Engineer: The target is the ribonuclease P protein component from Desulfovibrio.

Target sequence: MSRLTFPRHVRVRRRAEFTACYERGRRYHTEHFLLFVLPREHVGDCTRTGMAVSRKVGNAVVRNRVKRLLREFFRLHSDLLPVHADLVAVAKRHTGGDALDLSRVTAEFLPLLRRIARRGRAAEACD

Starting minibinder: VYPELDKLPLNGAELMMMLSVIINVEDEFMKRNGLSYSEEFTPEQEQEVLAQIMKDFEEERNQ

Computed backbone of the complex, before any changes:
């Protein structure tokens, strides 16, 4: 029943979810972000996204802008997100000081998402 | 991993805050020391990183 037409926010609400993300998630770095990708085992689960933006990134205006850019990117490119996975984007500290816009976020994430999609098809052999 | 963090009673918002703090402290530590993202920290490096994580988390939590 769930659709992949819009990603839901993943909120790390339980310690087990935090531990799974940090310890078992695959980590992909860009200049401004770290992306955790934690595949789920069950077919049919929708892709979920989340974001973490520390107060060290900037004031509330800056942090909300970074979050908005991430949400817009995920919305516009939802067809490229790995299926059956939790994705958590963590903003690096210097992100608030840089002139970041949707074009830059897109340039950082698209090649990464395409690599993740290729890895997802091959990663079933990571045993 | 940082076993000291398992002792903290964190709610869901604080767990996301902790994740952000950990990643940023680790990233800055790696940049300062010329480490690549594929390298593991030594136990001594882990202790230094953990100390900074605890400091930064408490500062952010208290803001």

Analyst: Every structure and every change in binding described here is a computed prediction, not a measurement.

Engineer: With the starting design as the reference, in what direction, if any, would M16->E move binding?

Analyst: Downward, by prediction. Binder M16, in helix 2, rests against target V12, M51 and A52, and with glutamate no reliable binding arrangement emerges. Burying a charge in that nonpolar patch is probably costly.

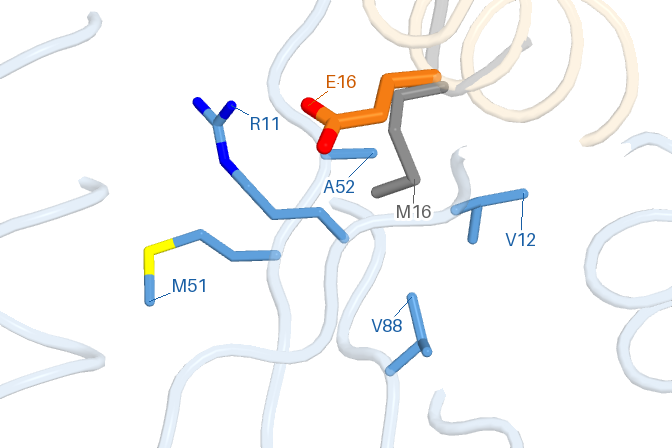
M16->E overlaid on the reference pose near target V12, M51 and A52, with the old side chain gray, the new one orange and target residues blue. Only one of the repeated predictions is pictured each time, with dashes for its possible hydrogen bonds; the description keeps to bonds found in a majority of the models.

Engineer: Does binding rise after E28->D?

Analyst: No, predicted binding stays about flat. Either acid at this helix 2 position forms a salt bridge with target R93. Some contacts disappear elsewhere, including binder E26's hydrogen bond to target Y22, at no evident cost.

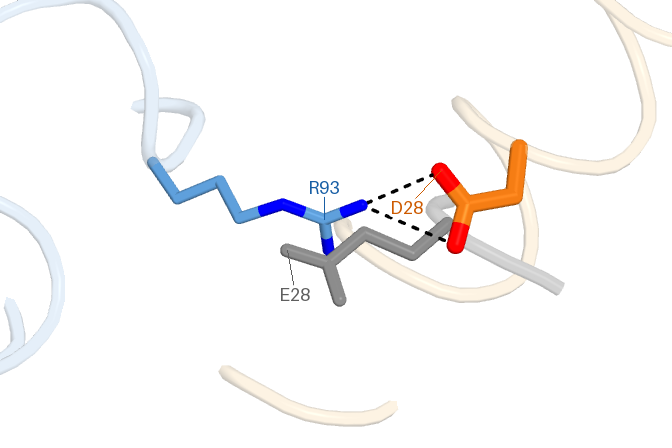
E28->D beside target R93.

Engineer: Is D27->N expected to increase affinity?

Analyst: No, a decrease is expected. Binder D27, in helix 2, lies against target K92 and forms a salt bridge with it. Asparagine has a similar shape but no charge, and this candidate's placement is uncertain, suggesting that the charge matters.

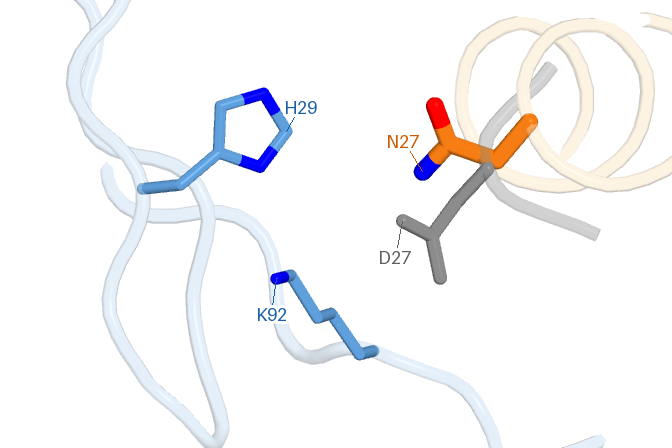
D27->N near target H29 and K92.

Engineer: Will the target be bound less tightly after V1->Y?

Analyst: Yes, less tightly in the prediction. The binder's N-terminal valine touches target Y22 and E23, while the tyrosine candidate finds no convincing fit. The ring may be too bulky there.

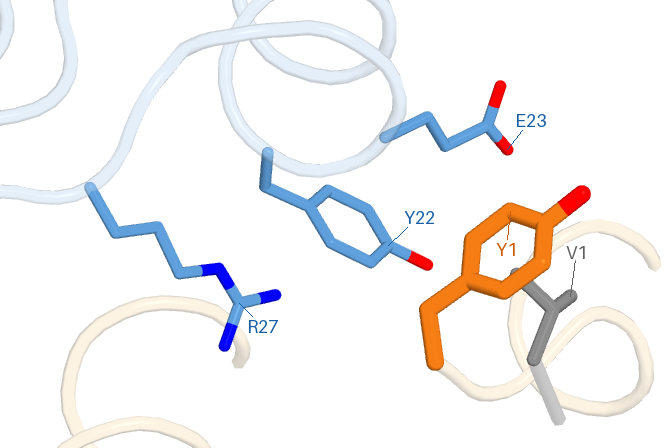
V1->Y near target Y22, E23 and R27.

Engineer: With N24->Y, does the binder become less sticky toward the target?

Analyst: Yes, less sticky, as modelled. From helix 2, binder N24 hydrogen-bonds to the backbone of target A91 and R93 and leans on K92 and R93. Tyrosine leaves the complex poorly defined, probably because its ring cannot replace a compact amide so near the backbone.

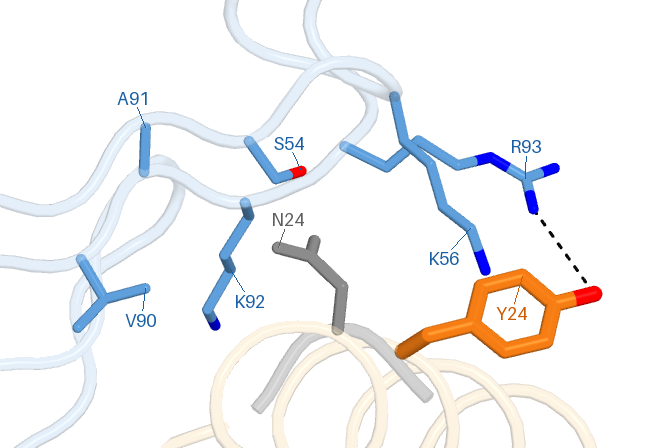
N24->Y beside target A91, K92 and R93.

Engineer: Which way, if any, would D56->E move binding?

Analyst: Neither way; predicted binding roughly stays put. Binder D56, in helix 3, forms a salt bridge with target K56. The longer glutamate still touches that lysine but pairs with target R93, apparently an even trade.

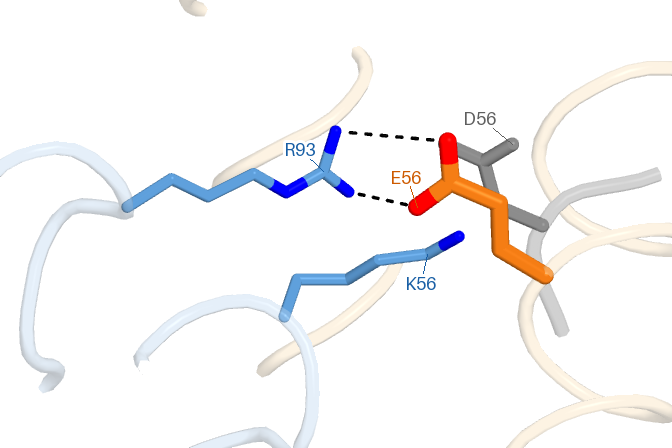
D56->E with target K56 and R93.

Engineer: Tell me whether binding rises after I23->H.

Analyst: No, it is predicted to fall. Binder I23, in helix 2, sits on the target's strand residues L34, F36 and V90. Histidine gives no dependable pose, and its rigid, polar ring likely suits that hydrophobic surface poorly.

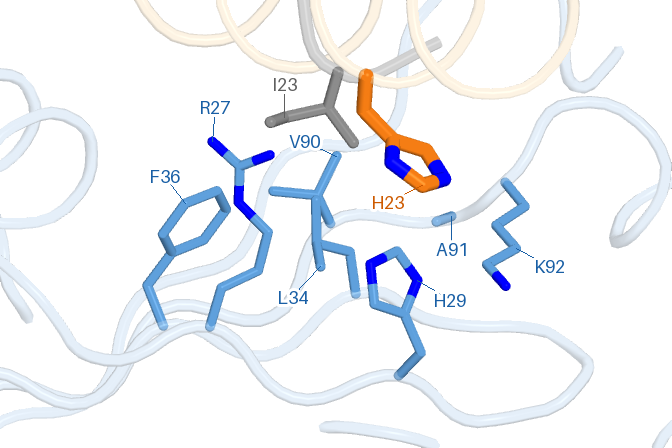
I23->H near target L34, F36 and V90.

Engineer: Is I23->A expected to increase affinity?

Analyst: Yes, a large increase is expected, and this becomes the reference. Alanine still touches target L34 and V90, though not F36, and the binder shifts. Binder V1 trades its packing against target Y22 for backbone hydrogen bonds with Y22 and E23 and contact with R27. Binder L5 and L8 lose their backbone hydrogen bonds to target R15. A side chain smaller than isoleucine or histidine may let the helix seat better.

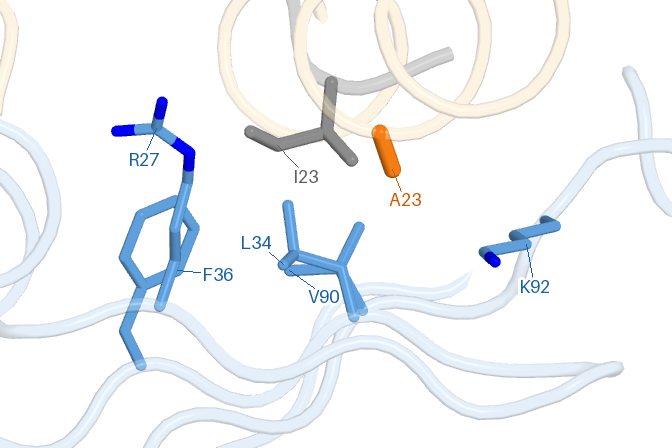
I23->A with target L34, F36 and V90.

Engineer: On this new reference, will the target be bound less tightly after E28->D?

Analyst: No, about equally tightly, by prediction. The salt bridge to target R93 survives the shortening. Binder Y2 gains contact with target R27, while binder N24 loses contact with target K92.

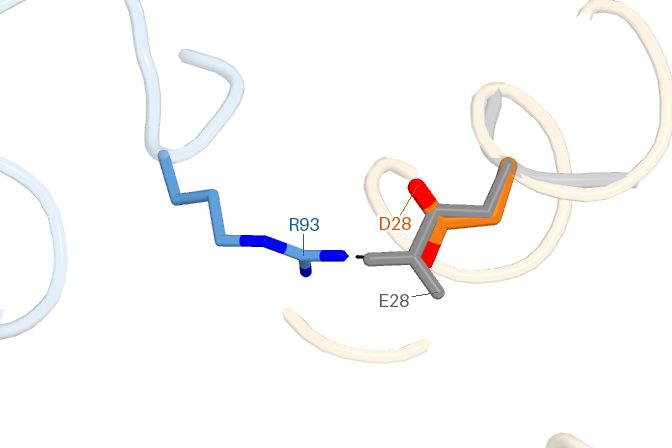
E28->D next to target R93.

Engineer: Does L15->Q make the binder less sticky?

Analyst: No, it is modelled as about equally sticky. Binder L15, in helix 2, lies against target R15, F18 and Y22. Glutamine gives up the aromatic contacts but stays against target R15, hydrogen-bonding to its backbone and to target T19. The polar bonds seem to offset the lost packing.

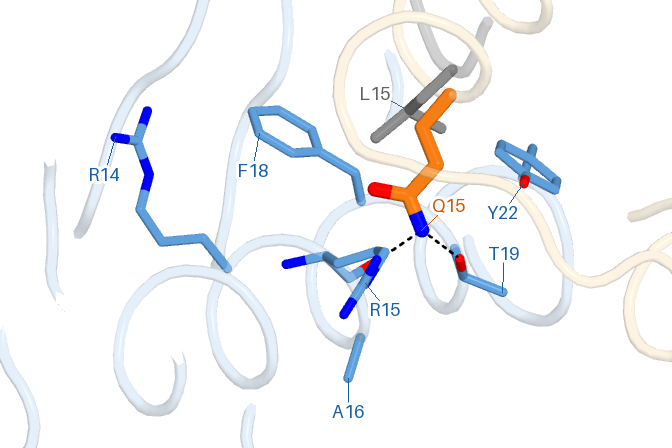
L15->Q near target R15, F18, T19 and Y22.

Engineer: In what direction, if any, would V1->G move binding?

Analyst: Upward in the prediction, so it joins I23->A in the reference. Valine's backbone bonds with target Y22 and E23, whereas glycine's bonds with target G25. Binder Y2 takes over the backbone bond to target E23 and the contact with R27. Binder I22 also reaches target F36, though binder F41 leaves target R27. Glycine's flexibility plausibly helps the terminus align with the target's backbone.

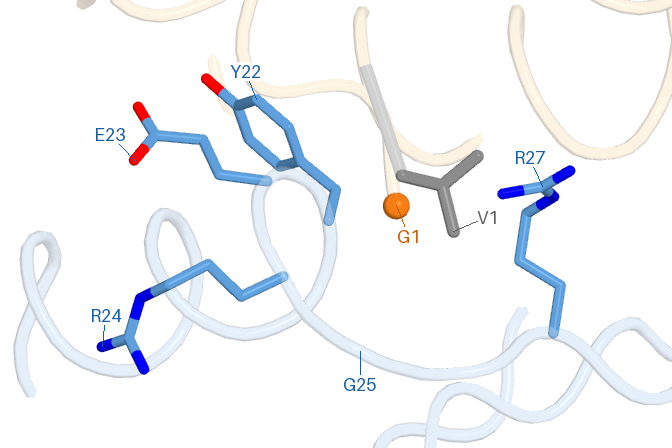
V1->G beside target Y22, E23, G25 and R27.

Engineer: Does binding rise after G1->Y?

Analyst: No, computed binding falls. Tyrosine rests on target E23, but the backbone bond to target G25 goes, as do binder Y2's backbone bonds to target Y22 and E23. Backbone pairing appears to be worth more here than side-chain bulk.

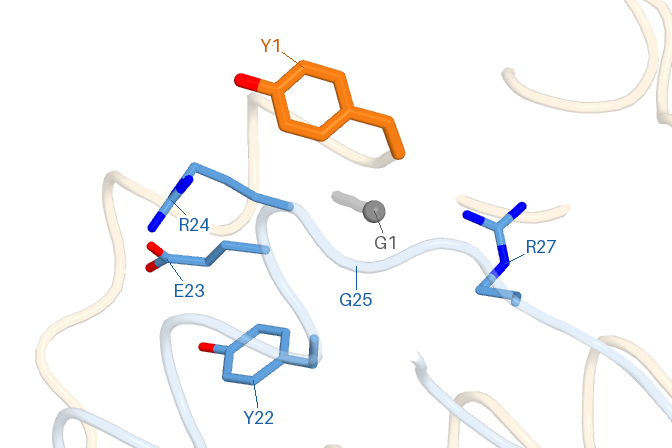
G1->Y near target Y22, E23 and G25.

Engineer: Is Y37->R expected to increase affinity?

Analyst: No, essentially no change is expected. Binder Y37, in a loop, lies across target H29, T30 and E31. Arginine instead touches target R115, close to the like charges of R115 and R119. Binder E39 gains a salt bridge to target R119, and binder E40 loses one to target R26. The loop seems able to accommodate the swap.

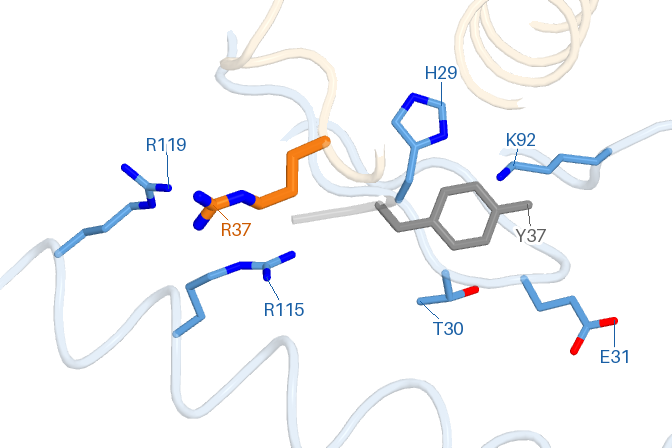
Y37->R with target H29, T30, E31, R115 and R119.

Engineer: Will the target be held less tightly after M30->K?

Analyst: No, about as tightly, as modelled. Both side chains reach from helix 2 to target H29, so lysine's hydrocarbon stem probably stands in for methionine.

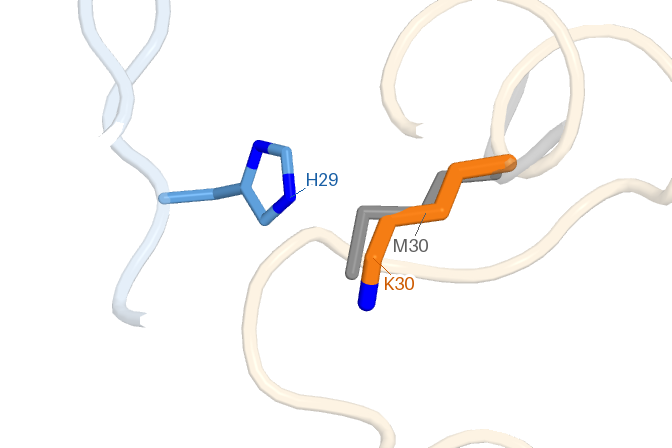
M30->K beside target H29.

Engineer: With N24->Y on the current reference, does the binder become less sticky?

Analyst: Yes, far less sticky, by prediction. Binder N24 still nestles against target K92 and R93 and hydrogen-bonds to the R93 backbone. The tyrosine candidate again cannot be placed reliably, suggesting that the compact amide matters in the shifted pose too.

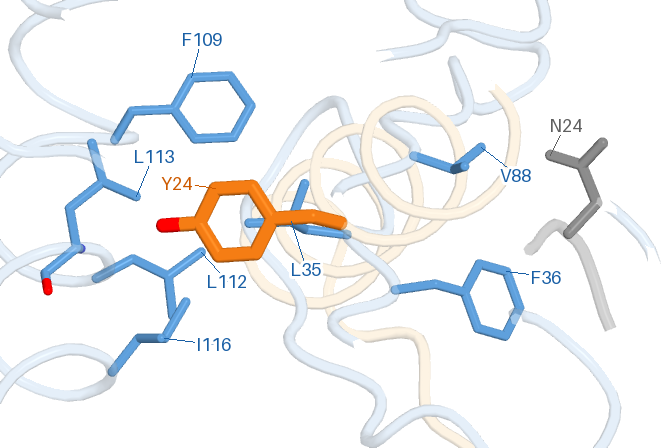
N24->Y overlaid on the reference pose, with target L35, F36, V88 and F109 among the residues drawn.

Engineer: Which way, if any, would L15->V move binding?

Analyst: Predicted binding goes up, and the mutation is carried into the reference. Valine keeps leucine's contacts with target R15, F18 and Y22. Binder L19 now meets target F18, and binder D6 no longer has its charge close to that of target E23. The shorter hydrophobic side chain may allow a snugger fit while keeping the aromatic contacts that glutamine gives up.

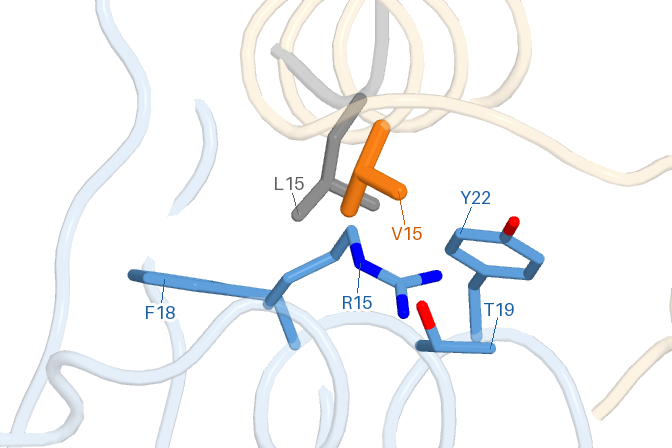
L15->V near target R15, F18 and Y22.

Engineer: Is D6->A expected to increase affinity?

Analyst: No, a large decrease is expected. Binder D6, in helix 1, touches target E23, and the alanine candidate has no trustworthy pose. Removing an acid beside another acid looks harmless, so the contacts do not explain this result.

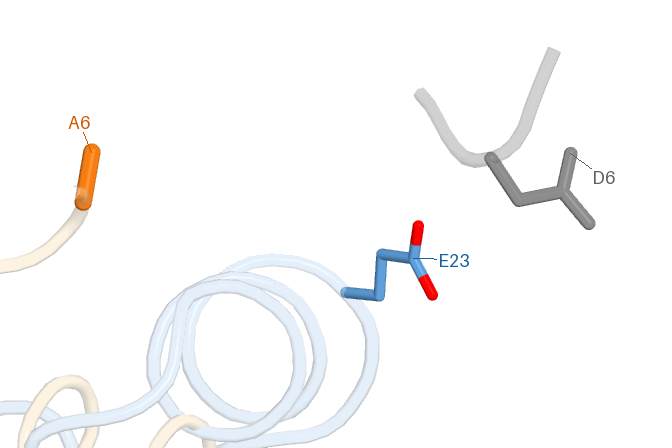
D6->A overlaid on the reference pose beside target E23.

Engineer: Tell me whether binding rises after E28->D on this reference.

Analyst: No, it stays about flat in the prediction. Aspartate again keeps the salt bridge with target R93, whose long, flexible side chain can presumably reach either acid.

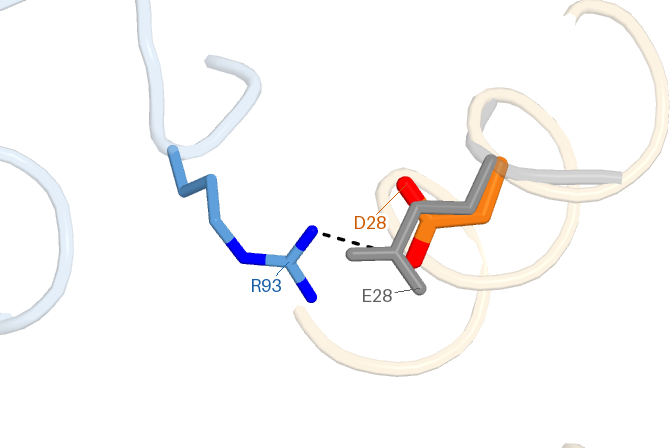
E28->D with target R93.

Engineer: Will the target be bound less tightly after K31->W?

Analyst: No, about equally tightly, as computed. Binder K31, in helix 2, only grazes target E31 and H94, and tryptophan finds no consistent partner. Binder Y37 loses its hydrogen bond to target E31 with little apparent effect.

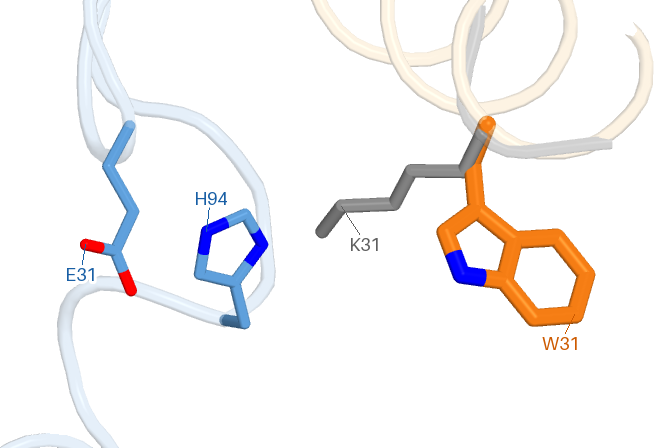
K31->W near target E31 and H94.

Engineer: Which candidate is best overall?

Analyst: The one carrying I23->A, V1->G and L15->V, which is predicted to bind far better than the start, with a confidently modelled interface.

Final sequence: GYPELDKLPLNGAEVMMMLSVIANVEDEFMKRNGLSYSEEFTPEQEQEVLAQIMKDFEEERNQ

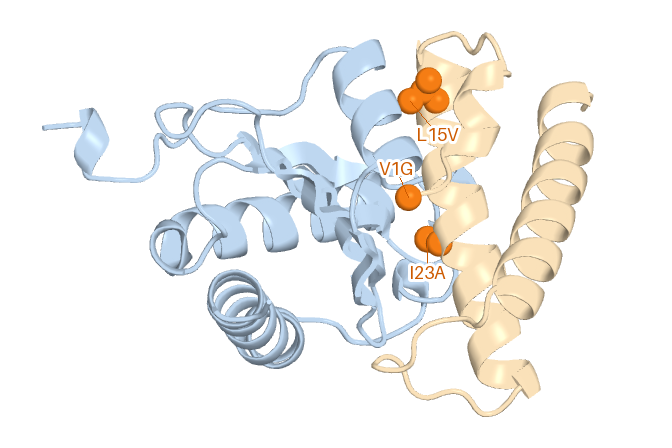
The whole final complex, with the target pale blue, the binder pale orange and side chains that differ from the start as orange spheres.

Engineer: What does this target want from a binder?

Analyst: The predictions favor a hydrophobic face on helix 2, where binder V15, M16, L19, I22 and A23 cover target F18, Y22, L34, F36, A52 and V90. Compact side chains do best among those tried at binder positions 15 and 23. At the N-terminus, glycine is preferred, with binder G1 and Y2 bonding to the backbone of target Y22, E23 and G25.

Around that core, they favor binder N24's amide against the target R93 backbone, an acid at binder position 27 facing target K92, and keeping binder D6, though its role is unclear. Either acid serves at binder positions 28 and 56, and positions 30, 31 and 37 tolerate the mutations tried without gain. On the binder, the predictions argue against glutamate at 16, histidine or isoleucine at 23, tyrosine at 1 or 24, asparagine at 27 and alanine at 6.